# Shaping a nanobody against a PC4 domain protein

The target is a transcriptional coactivator p15 (PC4) C-terminal domain-containing protein from Pteriomorphia.

Target sequence: MENARCNIELNNNRFVQAKEWKDQIRIDVREWELKDGKLIPTRKGISLSLNRWKLLTNSFDKLDQALAEQKDHSSHLGENVYSSVQARANCVNIRQYWLPPNETEVVPTRKGITLRPGEYAKLKDVV

Starting nanobody (VHH): QVQLVESGGGLVQPRGSLRLSCAASGFTVGYRDMSWYRQAPGKEREMVSTIIAYEDIINYSDSVKGRFTISRDNAKNTVYLHMNSLKPEDTAVYYCNAFGLRNLPWGQGTQVTVSS

Here is the predicted structure of the unmutated complex.
Amino acid sequence: MENARCNIELNNNRFVQAKEWKDQIRIDVREWELKDGKLIPTRKGISLSLNRWKLLTNSFDKLDQALAEQKDHSSHLGENVYSSVQARANCVNIRQYWLPPNETEVVPTRKGITLRPGEYAKLKDVV
Amino acid sequence: QVQLVESGGGLVQPRGSLRLSCAASGFTVGYRDMSWYRQAPGKEREMVSTIIAYEDIINYSDSVKGRFTISRDNAKNTVYLHMNSLKPEDTAVYYCNAFGLRNLPWGQGTQVTVSS
């Protein structure tokens, strides 16, 4: 957690951290696990440029509406990253997608995090 | 050719249990959100449960919550529905489906009949 300007817990060992790297701000949304008394980051997460973070926060009103209406929604955050509501599981997903060689349609990658409504509410409070 | 094959249904007494299987071919289950649906005679197909790709986030309809469990085995490219405490109201043809695929036909389903 070194160099974190902001470190906000979202429940379930999930955190939002603002970090500086090479004179640029990155916003990391990630699940951590407690191992031997120390929090260790997991691969469940995504690091956003400040521009992508702004696009995410701009999508909050649409994500809120989609959750309330139980409708799917997707907002492009650039570089194949999307924020979405998956009404089928009442959750908010922030995730990178890609097209594997053996697939005809884009699929999600491991680079992302899916937030329950309570976690998403806390993410919005970070703004 | 993408395909889903459901199996494991049968006739069961009330409060009995069954495990349904949904075997996928032509695509990878682990990349996708997967759902179970059911359709009783004269009714529309309804969602029963969904499991989200890469996450342990699962949704159940209110009518099955606490009684049914969805799971997946990526090595076998298969999704399961463990059904406990079965009721006559659970009688239906059960189908699985995957999200994010164009042109994935419904399988034939598997019949679950709970005697009244």

The target site combines strand residues Arg14, Gln86, Cys91, Arg95 and Thr114 with loop residues Arg88, Ala89, Glu105 to Arg110, and Arg116. Numbering runs sequentially along each chain, without an antibody scheme. All structures and binding effects here are computed, not measured in a laboratory. Each step edits the best design so far and is compared with it.

## Around target Arg88 and its neighbours

What happens with R32L+I52F+L101P, one edit in each CDR? Computed binding goes down sharply, and no reliable pose emerges. Binder Arg32 had a salt bridge to target Glu103, binder Ile52 lay against target Ala89 and Cys91, and binder Leu101 grazed target Glu105. Lost charge, added bulk or proline's rigidity could each be responsible.

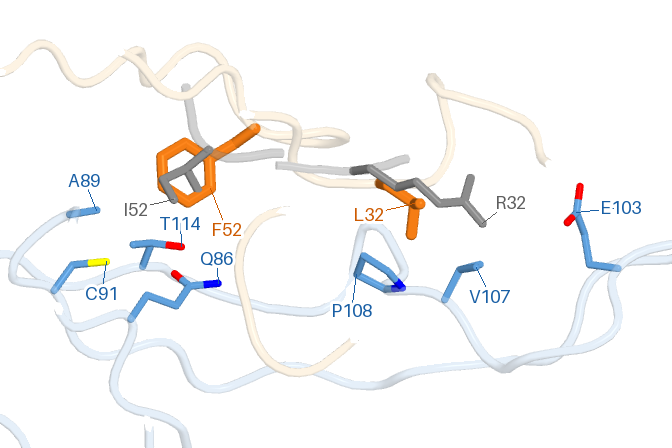
I52F and R32L are shown near target Ala89, Cys91 and Glu103, with old side chains gray, new ones orange and target residues blue. Dashes in these pictures mark polar contacts in a single prediction; a bond that most other predictions lack is treated as absent in the text.

How does T50Q, in CDR2, fare alone? It is predicted to be severely damaging. Binder Thr50 rested against target Arg88, and with glutamine the complex cannot be modelled confidently. The longer polar side chain may not fit there.

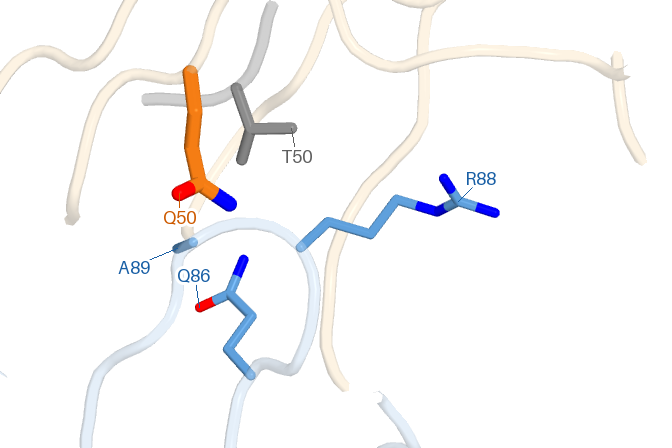
T50Q is shown with target Gln86, Arg88 and Ala89.

What about R32G+F99I+R102K, in CDR1 and CDR3? The modelled interaction gets much weaker, with no dependable pose. Besides binder Arg32's salt bridge, the edits affect binder Phe99, which leaned on target Arg88, and binder Arg102, which held target Glu105 by a salt bridge and a backbone hydrogen bond. Keeping a positive charge at 102 does not rescue this combination.

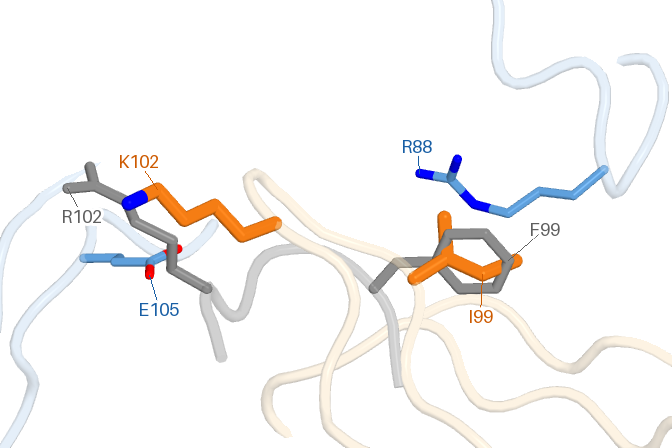
R102K and F99I are overlaid on the earlier pose beside target Arg88 and Glu105.

Does T28D+D33E+T50P, in CDR1 and CDR2, help or hurt? It is expected to reduce affinity. Binder position 28 makes no steady contact either way. Binder Glu33 keeps aspartate's salt bridge to target Arg88 but loses the hydrogen bond to target Gln86. Binder Pro50 touches target Arg88 and Ala89, while binder Ile52 leaves target Ala89 and Cys91 for Thr114. That rearrangement may be the cost, and the starting design stays in place.

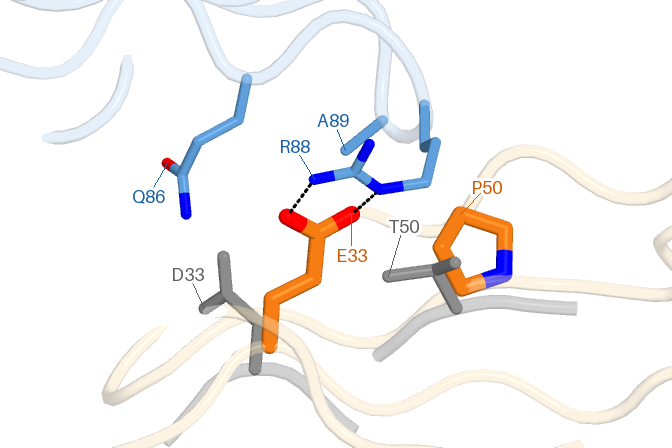
D33E and T50P are shown with target Gln86, Arg88 and Ala89.

## The target's Cys91 strand and Pro108 loop

What does T28I+Y31F+I57V, in the same two CDRs, do? Computed binding goes up, and all three edits are carried forward. Binder Ile28 has no lasting target contact. Binder Tyr31 lay on target Val107, whereas Phe31 only brushes target Pro108 and binder Arg32 takes over Val107. Binder position 57 keeps target Thr114 and trades Arg116 for Cys91, while binder Ile52 adds target Gln86 and Thr114. Better nonpolar packing may explain the gain, which comes despite the loss of binder Asp33's hydrogen bond to target Gln86.

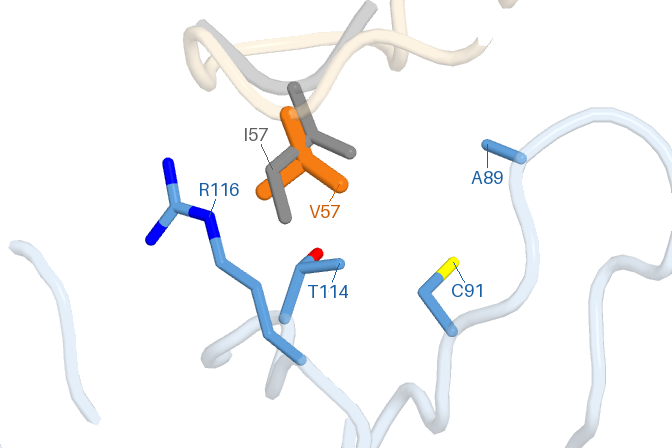
I57V is shown with target Ala89, Cys91, Thr114 and Arg116.

How does the design respond to Y54E+F99Q+R102N, in CDR2 and CDR3? Predicted affinity falls steeply, and the pose becomes uncertain. Binder Tyr54 covered target Pro108, Thr109 and Arg110 and hydrogen-bonded to the Pro108 backbone. Binder Phe99 met target Arg88, and binder Arg102 now had a hydrogen bond to target Thr104. Replacing two aromatic rings with polar groups plausibly removes useful packing.

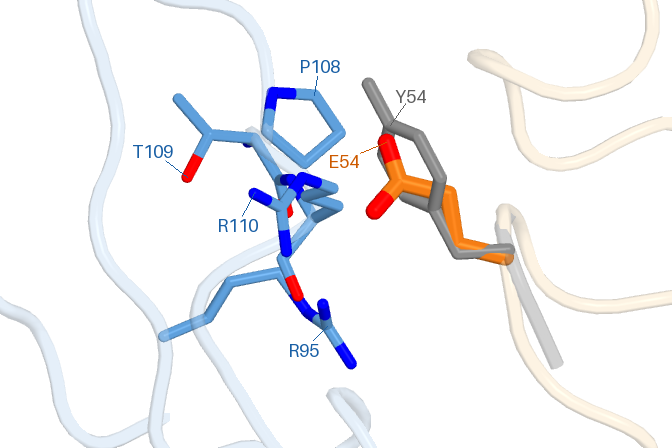
Y54E is overlaid on the earlier pose near target Arg95, Pro108, Thr109 and Arg110.

What follows from R32K+N59D+G100L, spread over the three CDRs? The set is predicted to be highly damaging, leaving no trustworthy pose. Binder Arg32 had engaged target Glu103 and Val107, and binder Gly100 skimmed target Glu103 and Glu105. Binder Asn59 touched target Ala89 and hydrogen-bonded to the Arg88 backbone. Aspartate cannot donate such a bond, and leucine needs more room than glycine, but neither explanation is tested alone.

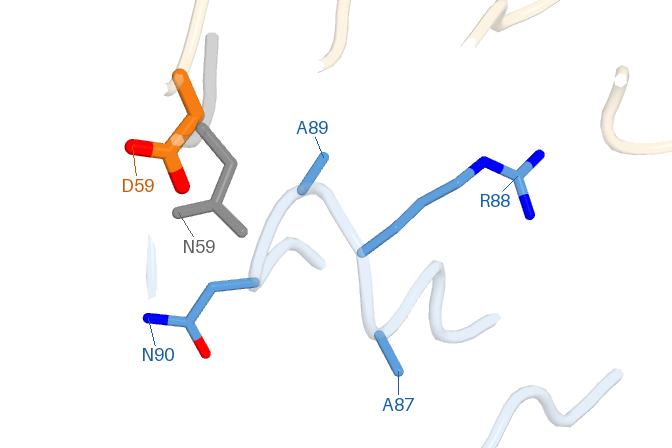
N59D is shown with target Ala87, Arg88, Ala89 and Asn90.

## The target's arginines and the CDR2 face

What is the effect of F99W, in CDR3? It is expected to enhance affinity and joins the best design so far. Binder Trp99 sits against target Arg88 as phenylalanine did, and the binder's framework Met47 now reaches that arginine too. The broader indole ring probably offers a better surface for its flat, positively charged guanidinium group.

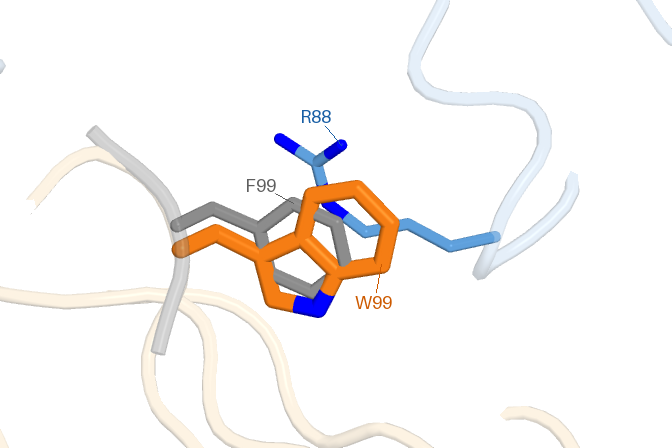
F99W is shown beside target Arg88.

Where does F31L+I52K+R102K, touching every CDR, lead? The modelled interaction gets far weaker, and no convincing pose remains. Binder Phe31 had only light contact with target Pro108 and Arg110, while binder Arg102 bonded to target Thr104 and Glu105. Binder Ile52 nestled among target Gln86, Ala89, Cys91 and Thr114. Putting lysine into that uncharged patch, with target arginines nearby, is a likely liability.

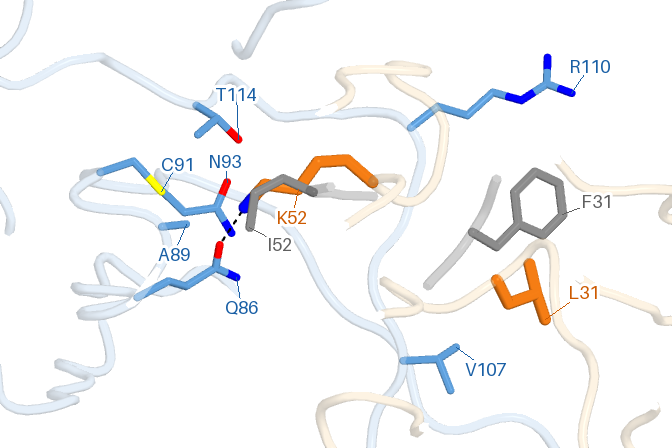
I52K and F31L are shown with target residues including Ala89, Cys91, Val107 and Arg110.

How about F31M+Y54L+V57N, in CDR1 and CDR2? Computed binding drops greatly. Binder Met31, like phenylalanine, makes only glancing contact. Binder Leu54 still covers target Pro108 to Arg110, without tyrosine's hydrogen bond. Binder Val57 had touched target Cys91, Thr114 and Arg116, but Asn57 keeps only Thr114, which binder Ile52 loses. A polar amide may suit this patch poorly.

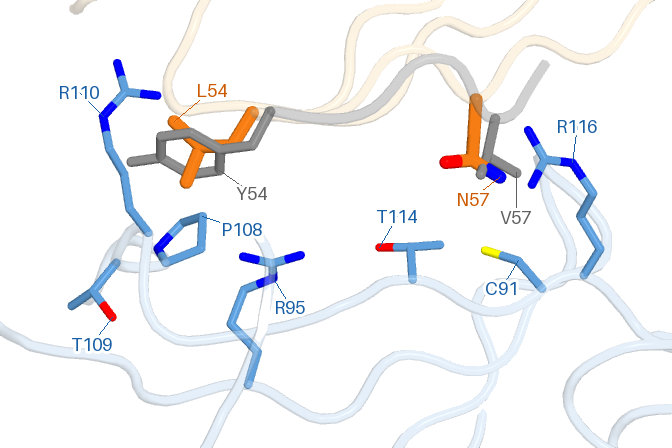
Y54L and V57N are shown with target residues including Cys91, Pro108, Thr114 and Arg116.

What comes of Y54L+E55S+V57I, all in CDR2? The combination is predicted to be advantageous and is kept. Binder Leu54 contacts target Arg95, Pro108 and Arg110, and the restored Ile57 spans target Cys91, Thr114 and Arg116. Binder Glu55 had salt bridges to target Arg14 and Arg95 and a hydrogen bond to the Thr114 backbone, but sat near the like charge of target Glu31. Ser55 merely grazes target Thr114, while binder Asp56 picks up target Arg14 and binder Phe31 settles onto target Val107 and Arg110.

Less repulsion and a replacement salt bridge may contribute. Since Y54L appears in both this step and the previous one, its accompanying edits seem to make the difference.

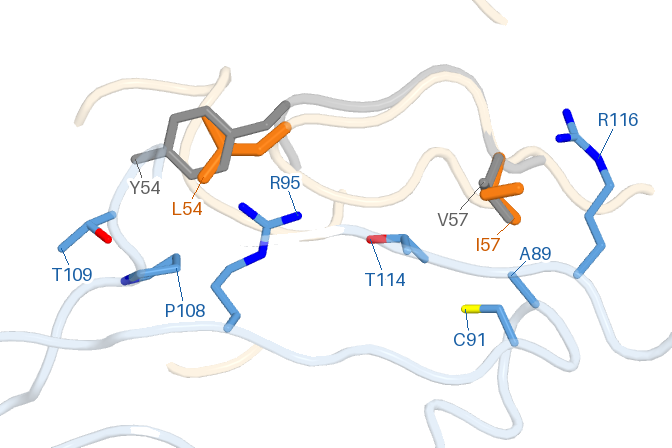
Y54L and V57I are shown with target residues including Cys91, Arg95, Pro108 and Arg116.

## Target Arg88 and the Glu105 loop

What does the CDR1 and CDR3 set D33T+W99S+R102K bring? It is expected to reduce affinity substantially, and the nanobody adopts a different pose. Binder Asp33 and Trp99 had both engaged target Arg88, whereas Thr33 and Ser99 meet target Thr104. Binder Arg102 touched target Glu105, but Lys102 finds no stable partner. Losing both the acid and the ring at Arg88 probably removes an anchor.

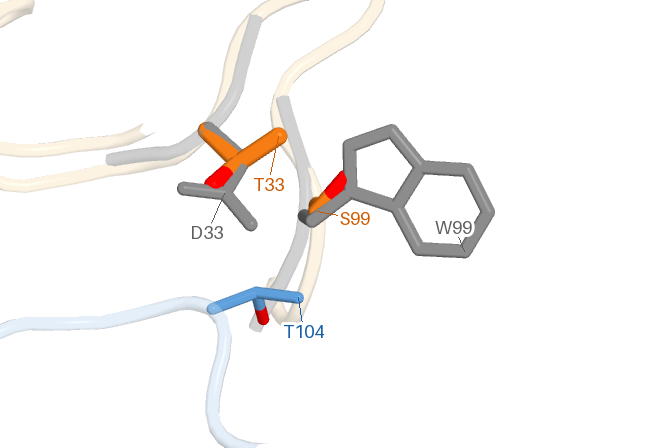
D33T and W99S are shown near target Thr104, with the old binder laid onto the new pose.

How much does G100S, in CDR3, matter? Computed binding goes down by a wide margin. Binder Gly100 only brushed target Glu105, while Ser100 gains a hydrogen bond to the target Val106 backbone. These contacts do not explain the loss; the loop may need a backbone shape that glycine adopts most easily.

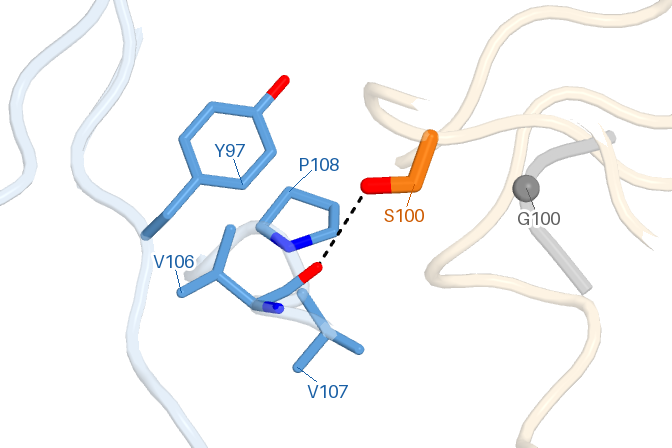
G100S is shown with target Tyr97, Val106, Val107 and Pro108.

What results from D33K+G100I+L101D, in CDR1 and CDR3? The edits are predicted to be very damaging, and no pose is well supported. Lysine replaces binder Asp33's salt bridge partner for target Arg88 with a like charge. Binder Gly100 and Leu101 lay at the edge of target Glu105, so added bulk and another acid there may also hurt.

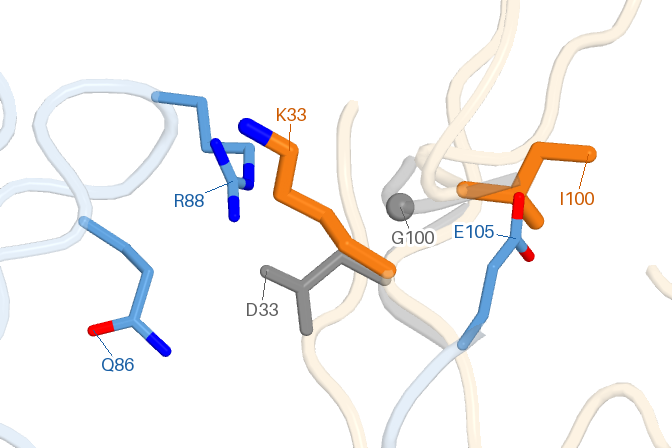
D33K and G100I are overlaid on the earlier pose near target Gln86, Arg88 and Glu105.

How does R32E+T50A+L54E, in CDR1 and CDR2, compare? The modelled interaction gets much weaker, without a credible pose. Binder Arg32 skirted target Glu105 to Val107, binder Thr50 supported target Arg88, and binder Leu54 touched target Arg95, Pro108 and Arg110. Glu32 could repel the target's acidic loop, and the other edits could cost packing. Both sets containing Glu54 fare poorly despite the nearby target arginines.

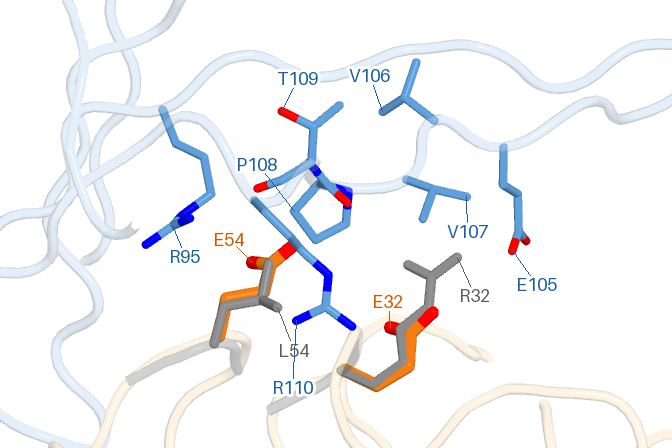
L54E and R32E are overlaid on the earlier pose near target Arg95 and Glu105 to Arg110.

## What the target wants

The best design overall carries T28I+Y31F+Y54L+E55S+F99W. Its predicted binding is far stronger than the start's, with a confidently modelled interface.

Final nanobody: QVQLVESGGGLVQPRGSLRLSCAASGFIVGFRDMSWYRQAPGKEREMVSTIIALSDIINYSDSVKGRFTISRDNAKNTVYLHMNSLKPEDTAVYYCNAWGLRNLPWGQGTQVTVSS

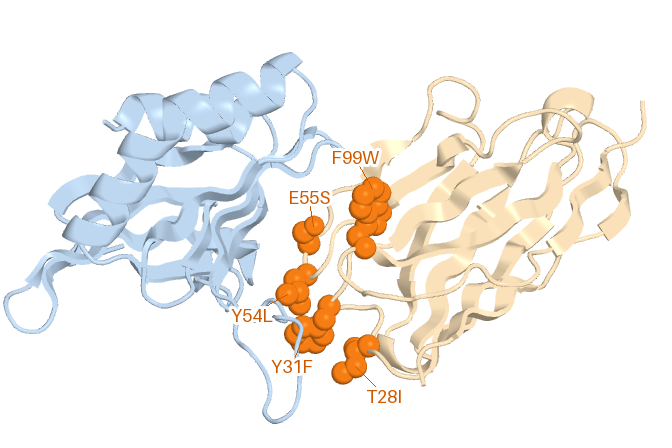
The final complex shows the target in pale blue and the binder in pale orange, with side chains that differ from the start as orange spheres.

The predictions favor surrounding target Arg88 with binder Asp33, compact Thr50, Met47 and a large aromatic at 99, preferably tryptophan, while Asn59 bonds to its backbone. They favor branched nonpolar side chains at binder 52 and 57 over target Cys91, and hydrophobic ones at 31 and 54 along target Val107 to Arg110. Binder Asp56 supplies the acid for target Arg14 and Arg116, so 55 can be small and neutral. Binder Arg102 holds target Glu105.

The clearest changes to avoid are glutamine at binder 50 and serine in place of Gly100, each predicted to be very damaging alone. Evidence from combined edits also argues against replacing binder Arg32, Asp33 or Arg102, placing charge at 52 or 54, and making 57 or 99 small and polar.